# Fitting a minibinder to LAMTOR5

The surface this binder covers on Ragulator complex protein LAMTOR5 spans helices and neighboring strands, with hydrophobic side chains bordered by charged ones. All structures and outcomes here are computed, and none has been checked by experiment.

Target: MEGALEHHLEDTMKNPSIAGVLCADSQGLNLGCRGTLSDEHAGVISVLAQQAAKLTSDPTDIPIVCLESDTGNIMIRKQGGITVAVHKMAS

Starting 92-residue binder: SKAMRERLLKVLRENLRKRDPNVDEEIIEALVDAVMRLIEQLGDDEINKLKIPWAKEPVENVDYSDVPEFAKEDAEDVVEAVRIALKYLENQ

Co-folded model of the target and the binder:
């Protein structure tokens, strides 16, 4: 039996364009992941989100770190104490 | 590589300074250094662009009635963050 977080990660992976997903806390602890994103990525993904949050003092301006390649994009966003990364394939 | 780092710095600096010409260079460098570490961990040298778009997303009501109470706060945060990121990608 999976908890609610694992359920939402599984639902996210049902989109055929999504190759990976990861959720981490503010300390870089992996809260859950699927696909191309794994435990080893959680720390640096958390650091990315923490640095990006410094770009704004307005809480309604939420930055999304987007790493683009010819094969796809990785998007990273921090919300509260939770950082989420999504790896979406291109065509 | 050192050339990729400089390319990412140039691209990110341009991108961020269009909205805020006073953005702290130390933050830009920290972001690129973290990106370089992630690229190394992924083993993927094909990442060639870094963007940090600003997304103004108001908080909206989301139905979490099927989520157990002990996990609701974490689930709400994850679902909202994923939905916002995917919505932003669809609009690019």
């Amino acid at each position: 039996m999976e908890g609610a977080l694992e359920h939402h990660l599984e639902d996210t992976m049902k989109n055929p364009s999504i190759a990976g997903v990861l959720c981490a806390d503010s300390q870089g602890l992996n809260l859950g992941c699927r696909g191309t994103l794994s435990d080893e990525h959680a720390g640096v993904i958390s650091v990315l989100a923490q640095q990006a949050a410094k770009l704004t003092s307005d809480p309604t301006d939420i930055p999304i770190v987007c790493l683009e390649s010819d094969t796809g994009n990785i998007m990273i966003r921090k919300q509260g104490g939770i950082t989420v990364a999504v790896h979406k394939m291109a065509s | 590589s050192k050339a990729m780092r400089e390319r990412l710095l140039k691209v990110l600096r341009e991108n961020l300074r269009k909205r805020d010409p006073n953005v702290d260079e130390e933050i830009i460098e920290a972001l690129v250094d973290a990106v370089m570490r992630l690229i190394e961990q992924l083993g993927d040298d094909e990442i060639n662009k870094l963007k940090i778009p600003w997304a103004k997303e108001p908080v909206e009501n989301v139905d979490y009635s099927d989520v157990p109470e002990f996990a609701k706060e974490d689930a709400e945060d994850v679902v909202e963050a994923v939905r916002i990121a995917l919505k932003y990608l669809e609009n690019q």

Each variant is made from, and compared with, the best design so far. Residues are the binder's unless marked as the target's.

## 1. Leu89Lys

Leu89 in helix 3 has no consistent target contact. What happens with lysine there?

Result: The variant ranks far lower and is dropped. No reliable binding position emerges, which the contacts do not explain.

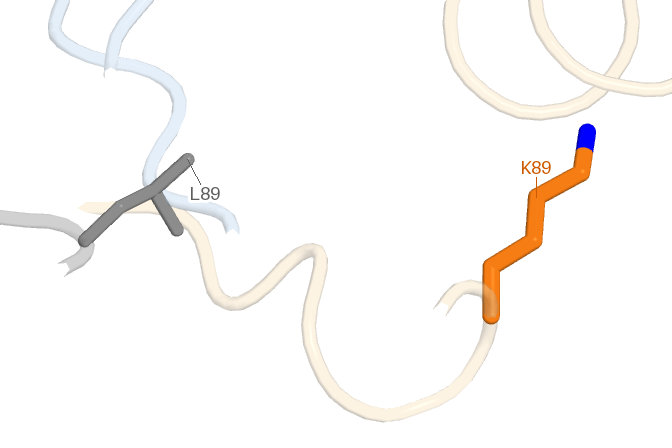
Leu89Lys, with the old binder overlaid on the new pose; close-ups show old side chains gray, new ones orange and any nearby target residues blue. Dashes in these pictures mark polar contacts in a single prediction; the text counts only contacts that most of the models share.

## 2. Val35Ala

Val35 in helix 2 rests against target Leu48 and Leu67. How does the smaller alanine fare?

Result: The variant is expected to be a much stronger binder and is kept. Ala35 only grazes those leucines, while Leu38 gains target Leu67 and Glu57 hydrogen-bonds to target Gln79. Less bulk probably lets the helix settle.

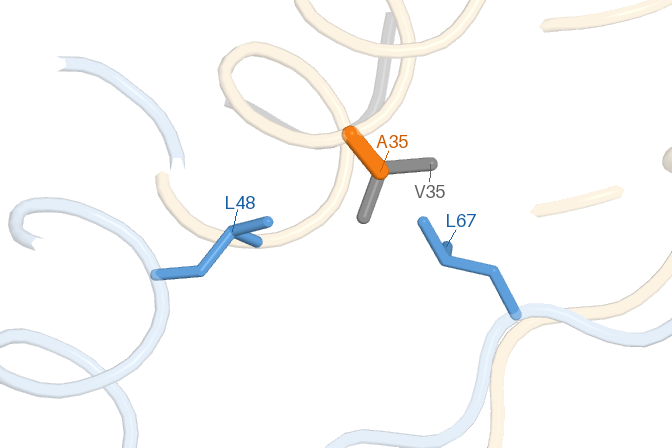
Val35Ala beside target Leu48 and Leu67.

## 3. Leu50Gly, Lys56Leu, Glu73Gln

Strand residue Leu50 contacts target Leu67. Salt bridges join loop residue Lys56 to target Asp58 and Asp61, and Glu73 in helix 3 to target Lys88. What does replacing them do?

Result: The set is predicted to be very damaging and is dropped. Docking becomes uncertain, plausibly through lost packing and charge pairing.

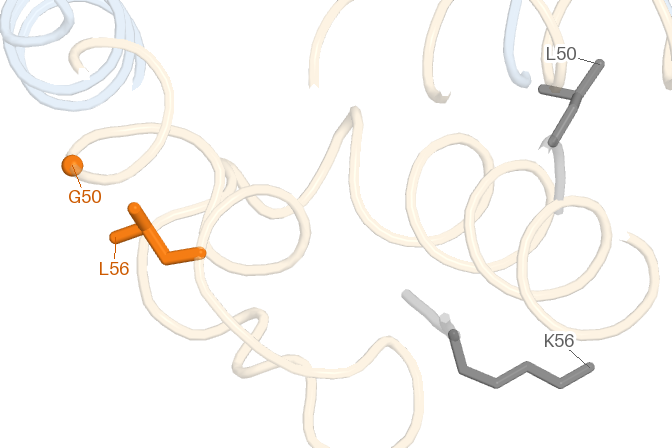
Overlay of Lys56Leu and Leu50Gly.

## 4. Arg19Leu, Arg37Gln, Leu42Lys, Ile52Pro

Arg19 in helix 1 pairs with target Asp61, Arg37 and Leu42 in helix 2 meet target Val44 and His41, and loop residue Ile52 contacts target Leu55, Pro63 and Val65. How do their replacements compare?

Result: They rank far lower, with no dependable pose, and are discarded. Proline may distort the loop, though no substitution is isolated.

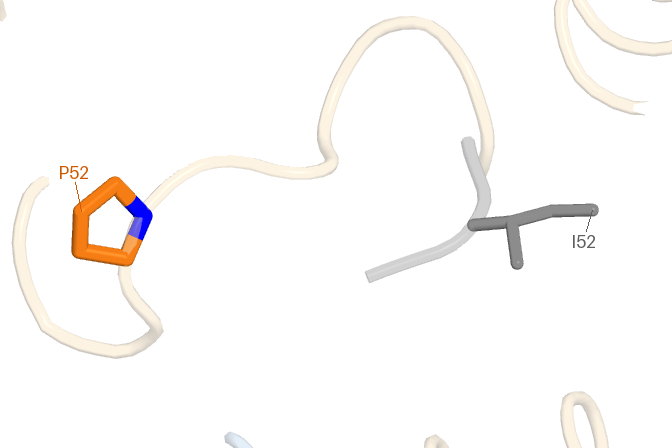
Overlay of Ile52Pro.

## 5. Asp74Ala

Asp74 in helix 3 hydrogen-bonds to target Asn73, touches target Met75 and forms a salt bridge with target Lys88. What does alanine do here?

Result: A much weaker binder is expected, so aspartate stays. The binder's placement becomes unreliable, suggesting that the carboxylate anchors helix 3.

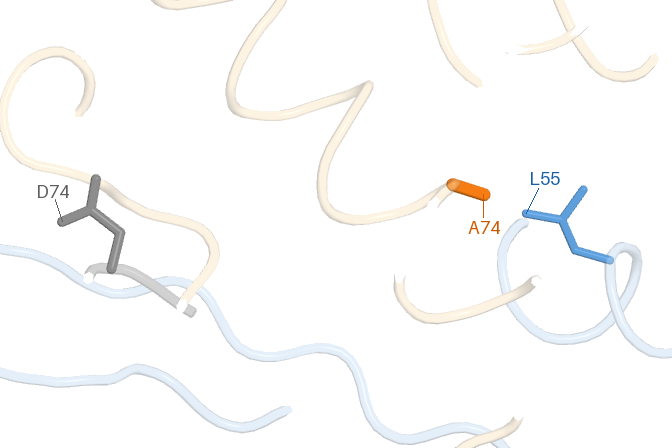
Overlay of Asp74Ala, with target Leu55.

## 6. Val82Leu

Val82 in helix 3 lies against target Arg77 and Val84. How does a longer side chain fare?

Result: Leucine is predicted to be tolerated, ranking about the same, and is not adopted. It also reaches target Gln79 and Ile82, without evident benefit.

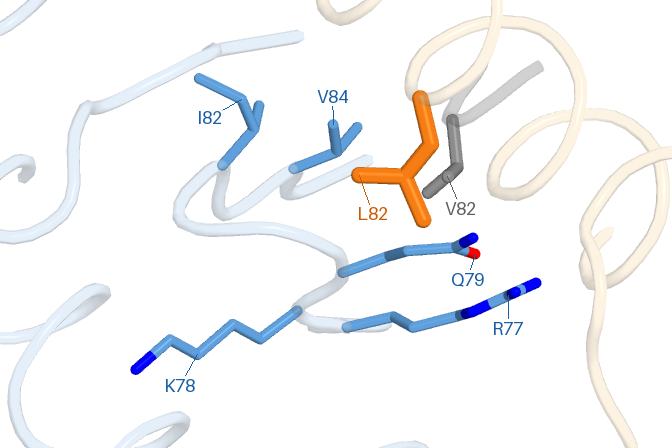
Val82Leu among target Arg77, Gln79, Ile82 and Val84.

## 7. Leu31Phe

Leu31 in helix 2 contacts target Leu48, Gln51 and Ala52. What happens with an aromatic ring?

Result: The variant ranks lower, so leucine stays. The ring adds target Leu55 and Val65, but Ile52 loses both, suggesting that phenylalanine displaces its neighbor.

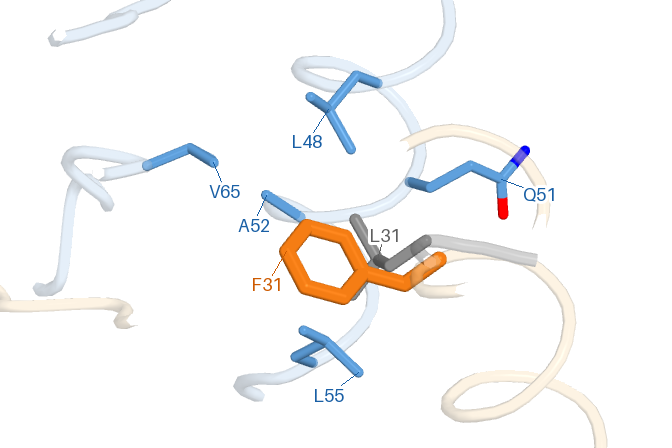
Leu31Phe among target Leu48, Gln51, Ala52, Leu55 and Val65.

## 8. Glu46Gly, Glu57Gly, Phe70Tyr, Val82Leu

In the loops, Glu46 skims target Glu68 and Asp70, while Glu57 contacts target Thr60, Ile62 and Gln79. In helix 3, Phe70 grazes target Glu68, and Val82 meets target Arg77 and Val84. What is the combined effect?

Result: The set is predicted to be advantageous and is carried forward. Tyr70 hydrogen-bonds to target Glu68, the Gly57 backbone bonds to target Arg77, and Leu82 packs more broadly. Removing Glu46 may ease charge repulsion. Val82Leu alone is neutral, so the others probably contribute.

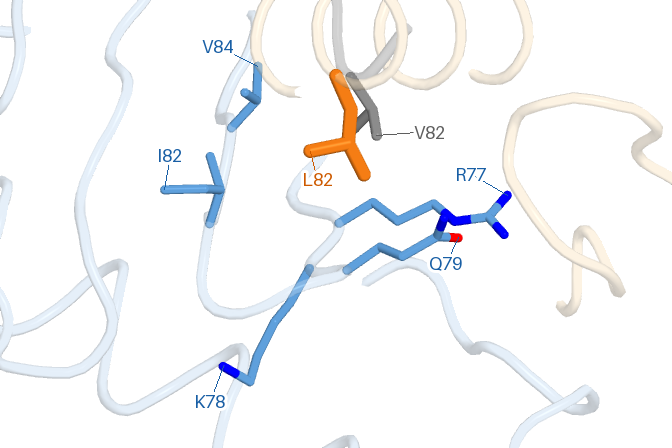
Val82Leu beside target Arg77, Lys78, Gln79, Ile82 and Val84.

## 9. Ala34Gly, Arg37Leu, Asn48Arg

In helix 2, Ala34 touches target Leu48 and Arg37 brushes target Val44. Strand residue Asn48 pairs its backbone with that of target Glu68. How does this variant rank?

Result: Far lower, with no trustworthy pose, and it is dropped. Glycine may loosen the helix, but any of the three could matter.

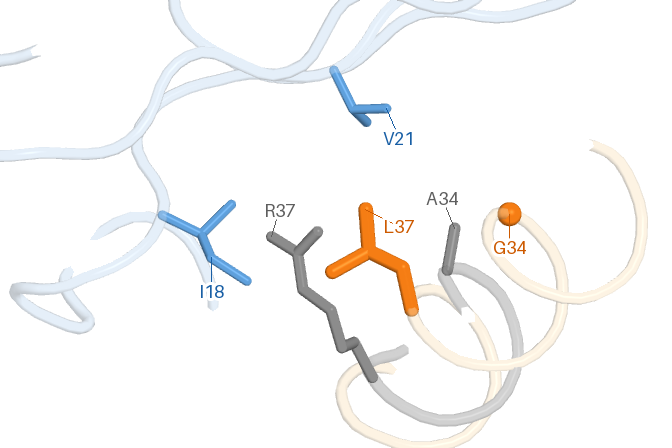
Overlay of Arg37Leu and Ala34Gly, with target Ile18 and Val21.

## 10. Val23Leu, Tyr70Met, Glu73Tyr

Loop residue Val23 grazes target Leu55, Tyr70 bonds to target Glu68, and Glu73 now only brushes target Lys88. What follows from exchanging them?

Result: The ranking is essentially unchanged, and the set is not kept. Leu23 packs against target Leu55 while Ile27 loses it, and Met70 lacks the hydrogen bond. Gains and losses may cancel.

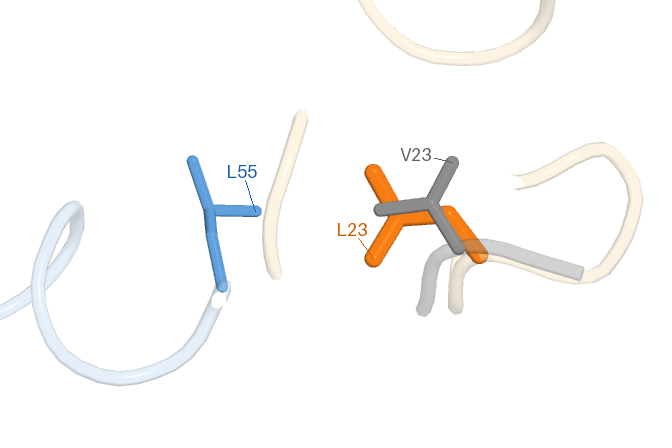
Val23Leu beside target Leu55.

## 11. Arg19Val, Ala71Leu, Tyr88Val

Arg19 forms a salt bridge with target Asp61. In helix 3, Ala71 skims target Met75 and Tyr88 lies on target Ala4 and His8. How do these aliphatic replacements fare?

Result: A stronger binder is expected, and all three are kept. Leu71 reaches target Cys66, Val88 meets target Ala4 and Leu5, and the salt bridge disappears. The new hydrophobic packing may outweigh that loss.

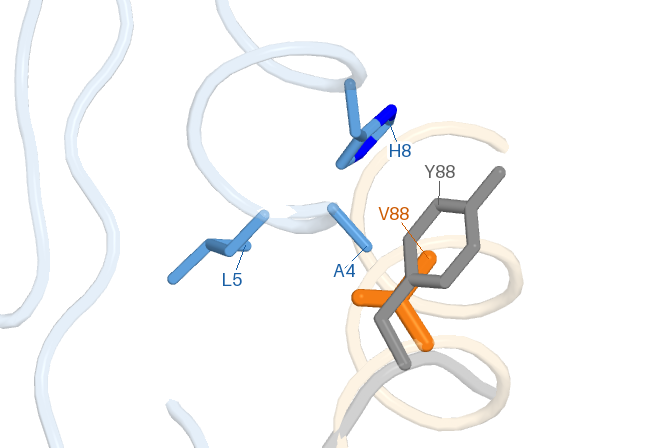
Tyr88Val beside target Ala4, Leu5 and His8.

## 12. Leu38Ile, Lys49Ile, Leu89Ala

Leu38 in helix 2 contacts target His41, Ile45 and Leu67, strand residue Lys49 lies along target Glu68, and Leu89 now touches target Ile82. What do the substitutions bring?

Result: They are predicted to be damaging and are dropped. Ile38 trades target His41 for target Val44 and Leu48, Ile49 keeps the old contacts, and Ala89 loses target Ile82. Pro53 also loses its backbone bond to target Ile64, so the cost may be spread out.

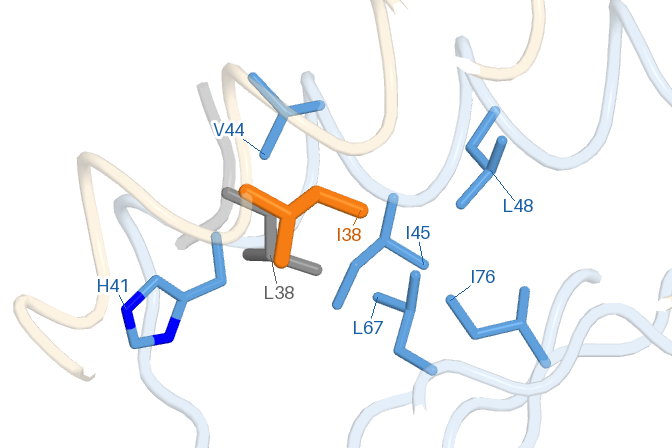
Leu38Ile among target His41, Val44, Ile45, Leu48 and Leu67.

## 13. Leu50Phe

Leu50 rests on target Leu67 where the strands pair. How does phenylalanine compare?

Result: It ranks lower, and leucine remains. The ring adds target Val65, but Leu38 loses target Leu67 and Lys51 loses its salt bridge to target Glu68, possibly through crowding.

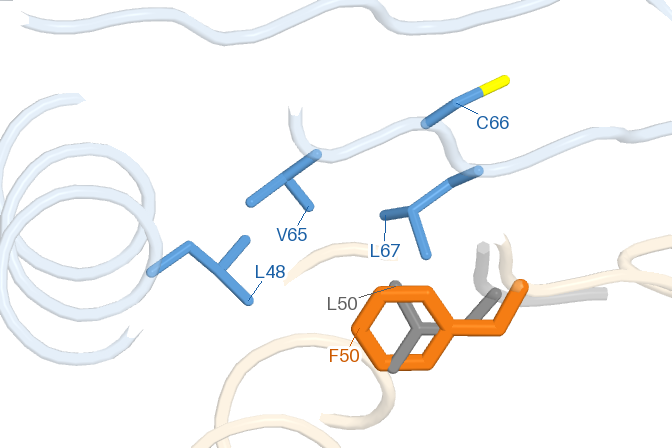
Leu50Phe beside target Leu48, Val65, Cys66 and Leu67.

## 14. Val78Lys, Val79Asp, Leu82Val

In helix 3, Val78 nestles among target Ile64, Met75, Ile76, Arg77, Val84 and Val86. Val79 grazes target Ile64 and Arg77, and Leu82 covers the adjoining strand surface. What happens with two charges and a shorter side chain?

Result: The variant is expected to be a much weaker binder and is discarded. The binder shifts, bringing Lys78 to target Met1 and Ile82, and Asp79 to target His8. Valine and leucine rank alike at position 82 in variant 6, so charge on a hydrophobic patch is the likelier cause.

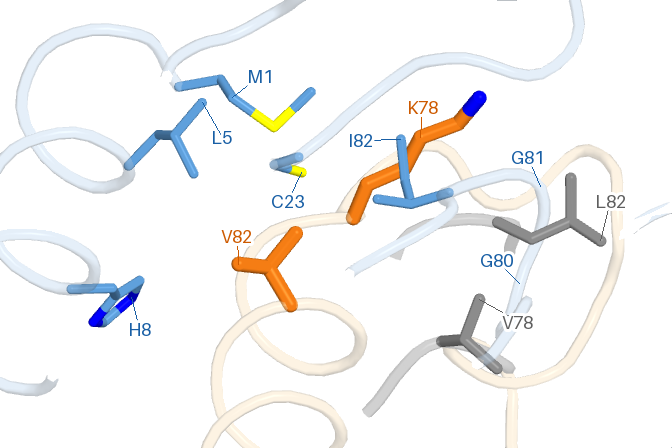
Overlay of Val78Lys and Leu82Val, with target Met1, His8, Cys23 and Ile82.

## 15. Ala35Ile

Ala35 lightly touches target Leu48 and Leu67. What does isoleucine do there?

Result: It is predicted to be very damaging, so alanine stays. Ile35 presses on both leucines, while Ile47 loses target Leu67. As with valine, a branched side chain seems too bulky here.

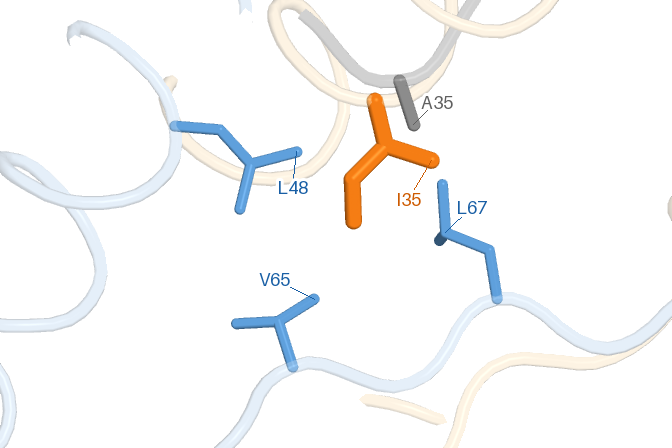
Ala35Ile beside target Leu48, Val65 and Leu67.

## 16. Leu42Glu, Ile52Asn, Ala75Met, Val78Ile

Leu42 meets target His41, and Ile52 contacts target Leu55, Pro63 and Val65. In helix 3, Ala75 brushes target Ile64 and Met75, part of the patch under Val78. How does this combination fare?

Result: It ranks far lower and is dropped, with no reliable placement. Polar groups at 42 and 52, or extra bulk at 75 and 78, could be responsible.

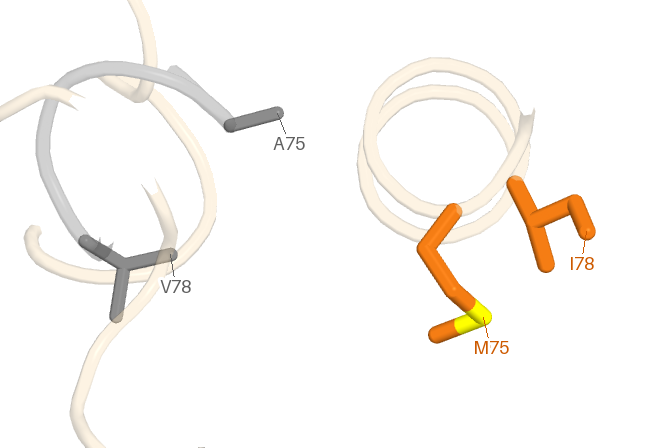
Overlay of Val78Ile and Ala75Met.

## The best design overall

Variant 11 ranks far higher than the start and has a confidently predicted interface. It carries Arg19Val, Val35Ala, Glu46Gly, Glu57Gly, Phe70Tyr, Ala71Leu, Val82Leu and Tyr88Val.

Final sequence: SKAMRERLLKVLRENLRKVDPNVDEEIIEALVDAAMRLIEQLGDDGINKLKIPWAKGPVENVDYSDVPEYLKEDAEDVVEALRIALKVLENQ

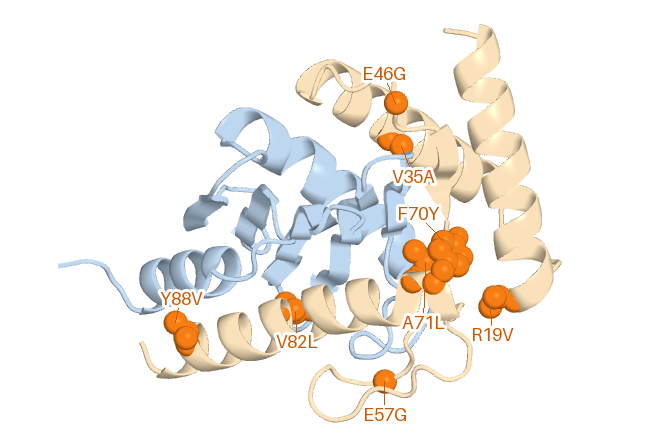
The final complex, with the target pale blue, the binder pale orange and substituted side chains as orange spheres.

## What LAMTOR5 wants from a binder

Around target Leu48 and Leu67, the predictions favor a small alanine at binder position 35, surrounded by leucines at 31, 38 and 50. Binder residues 48 to 53 make backbone bonds to the target strand, with hydrophobic Ile52 facing target Leu55 and Val65.

On helix 3, they favor aspartate at 74 opposite target Lys88, a hydrophobic residue at 78, valine or leucine at 82, and leucine over lysine at 89. Tyr70, Leu71, Val88 and the loop glycines have support only in combination.

The predictions disfavor branched side chains at 35, phenylalanine at 31 or 50 and, less certainly, charges at 78 and 79. Added bulk that costs neighboring residues their contacts tends to rank lower.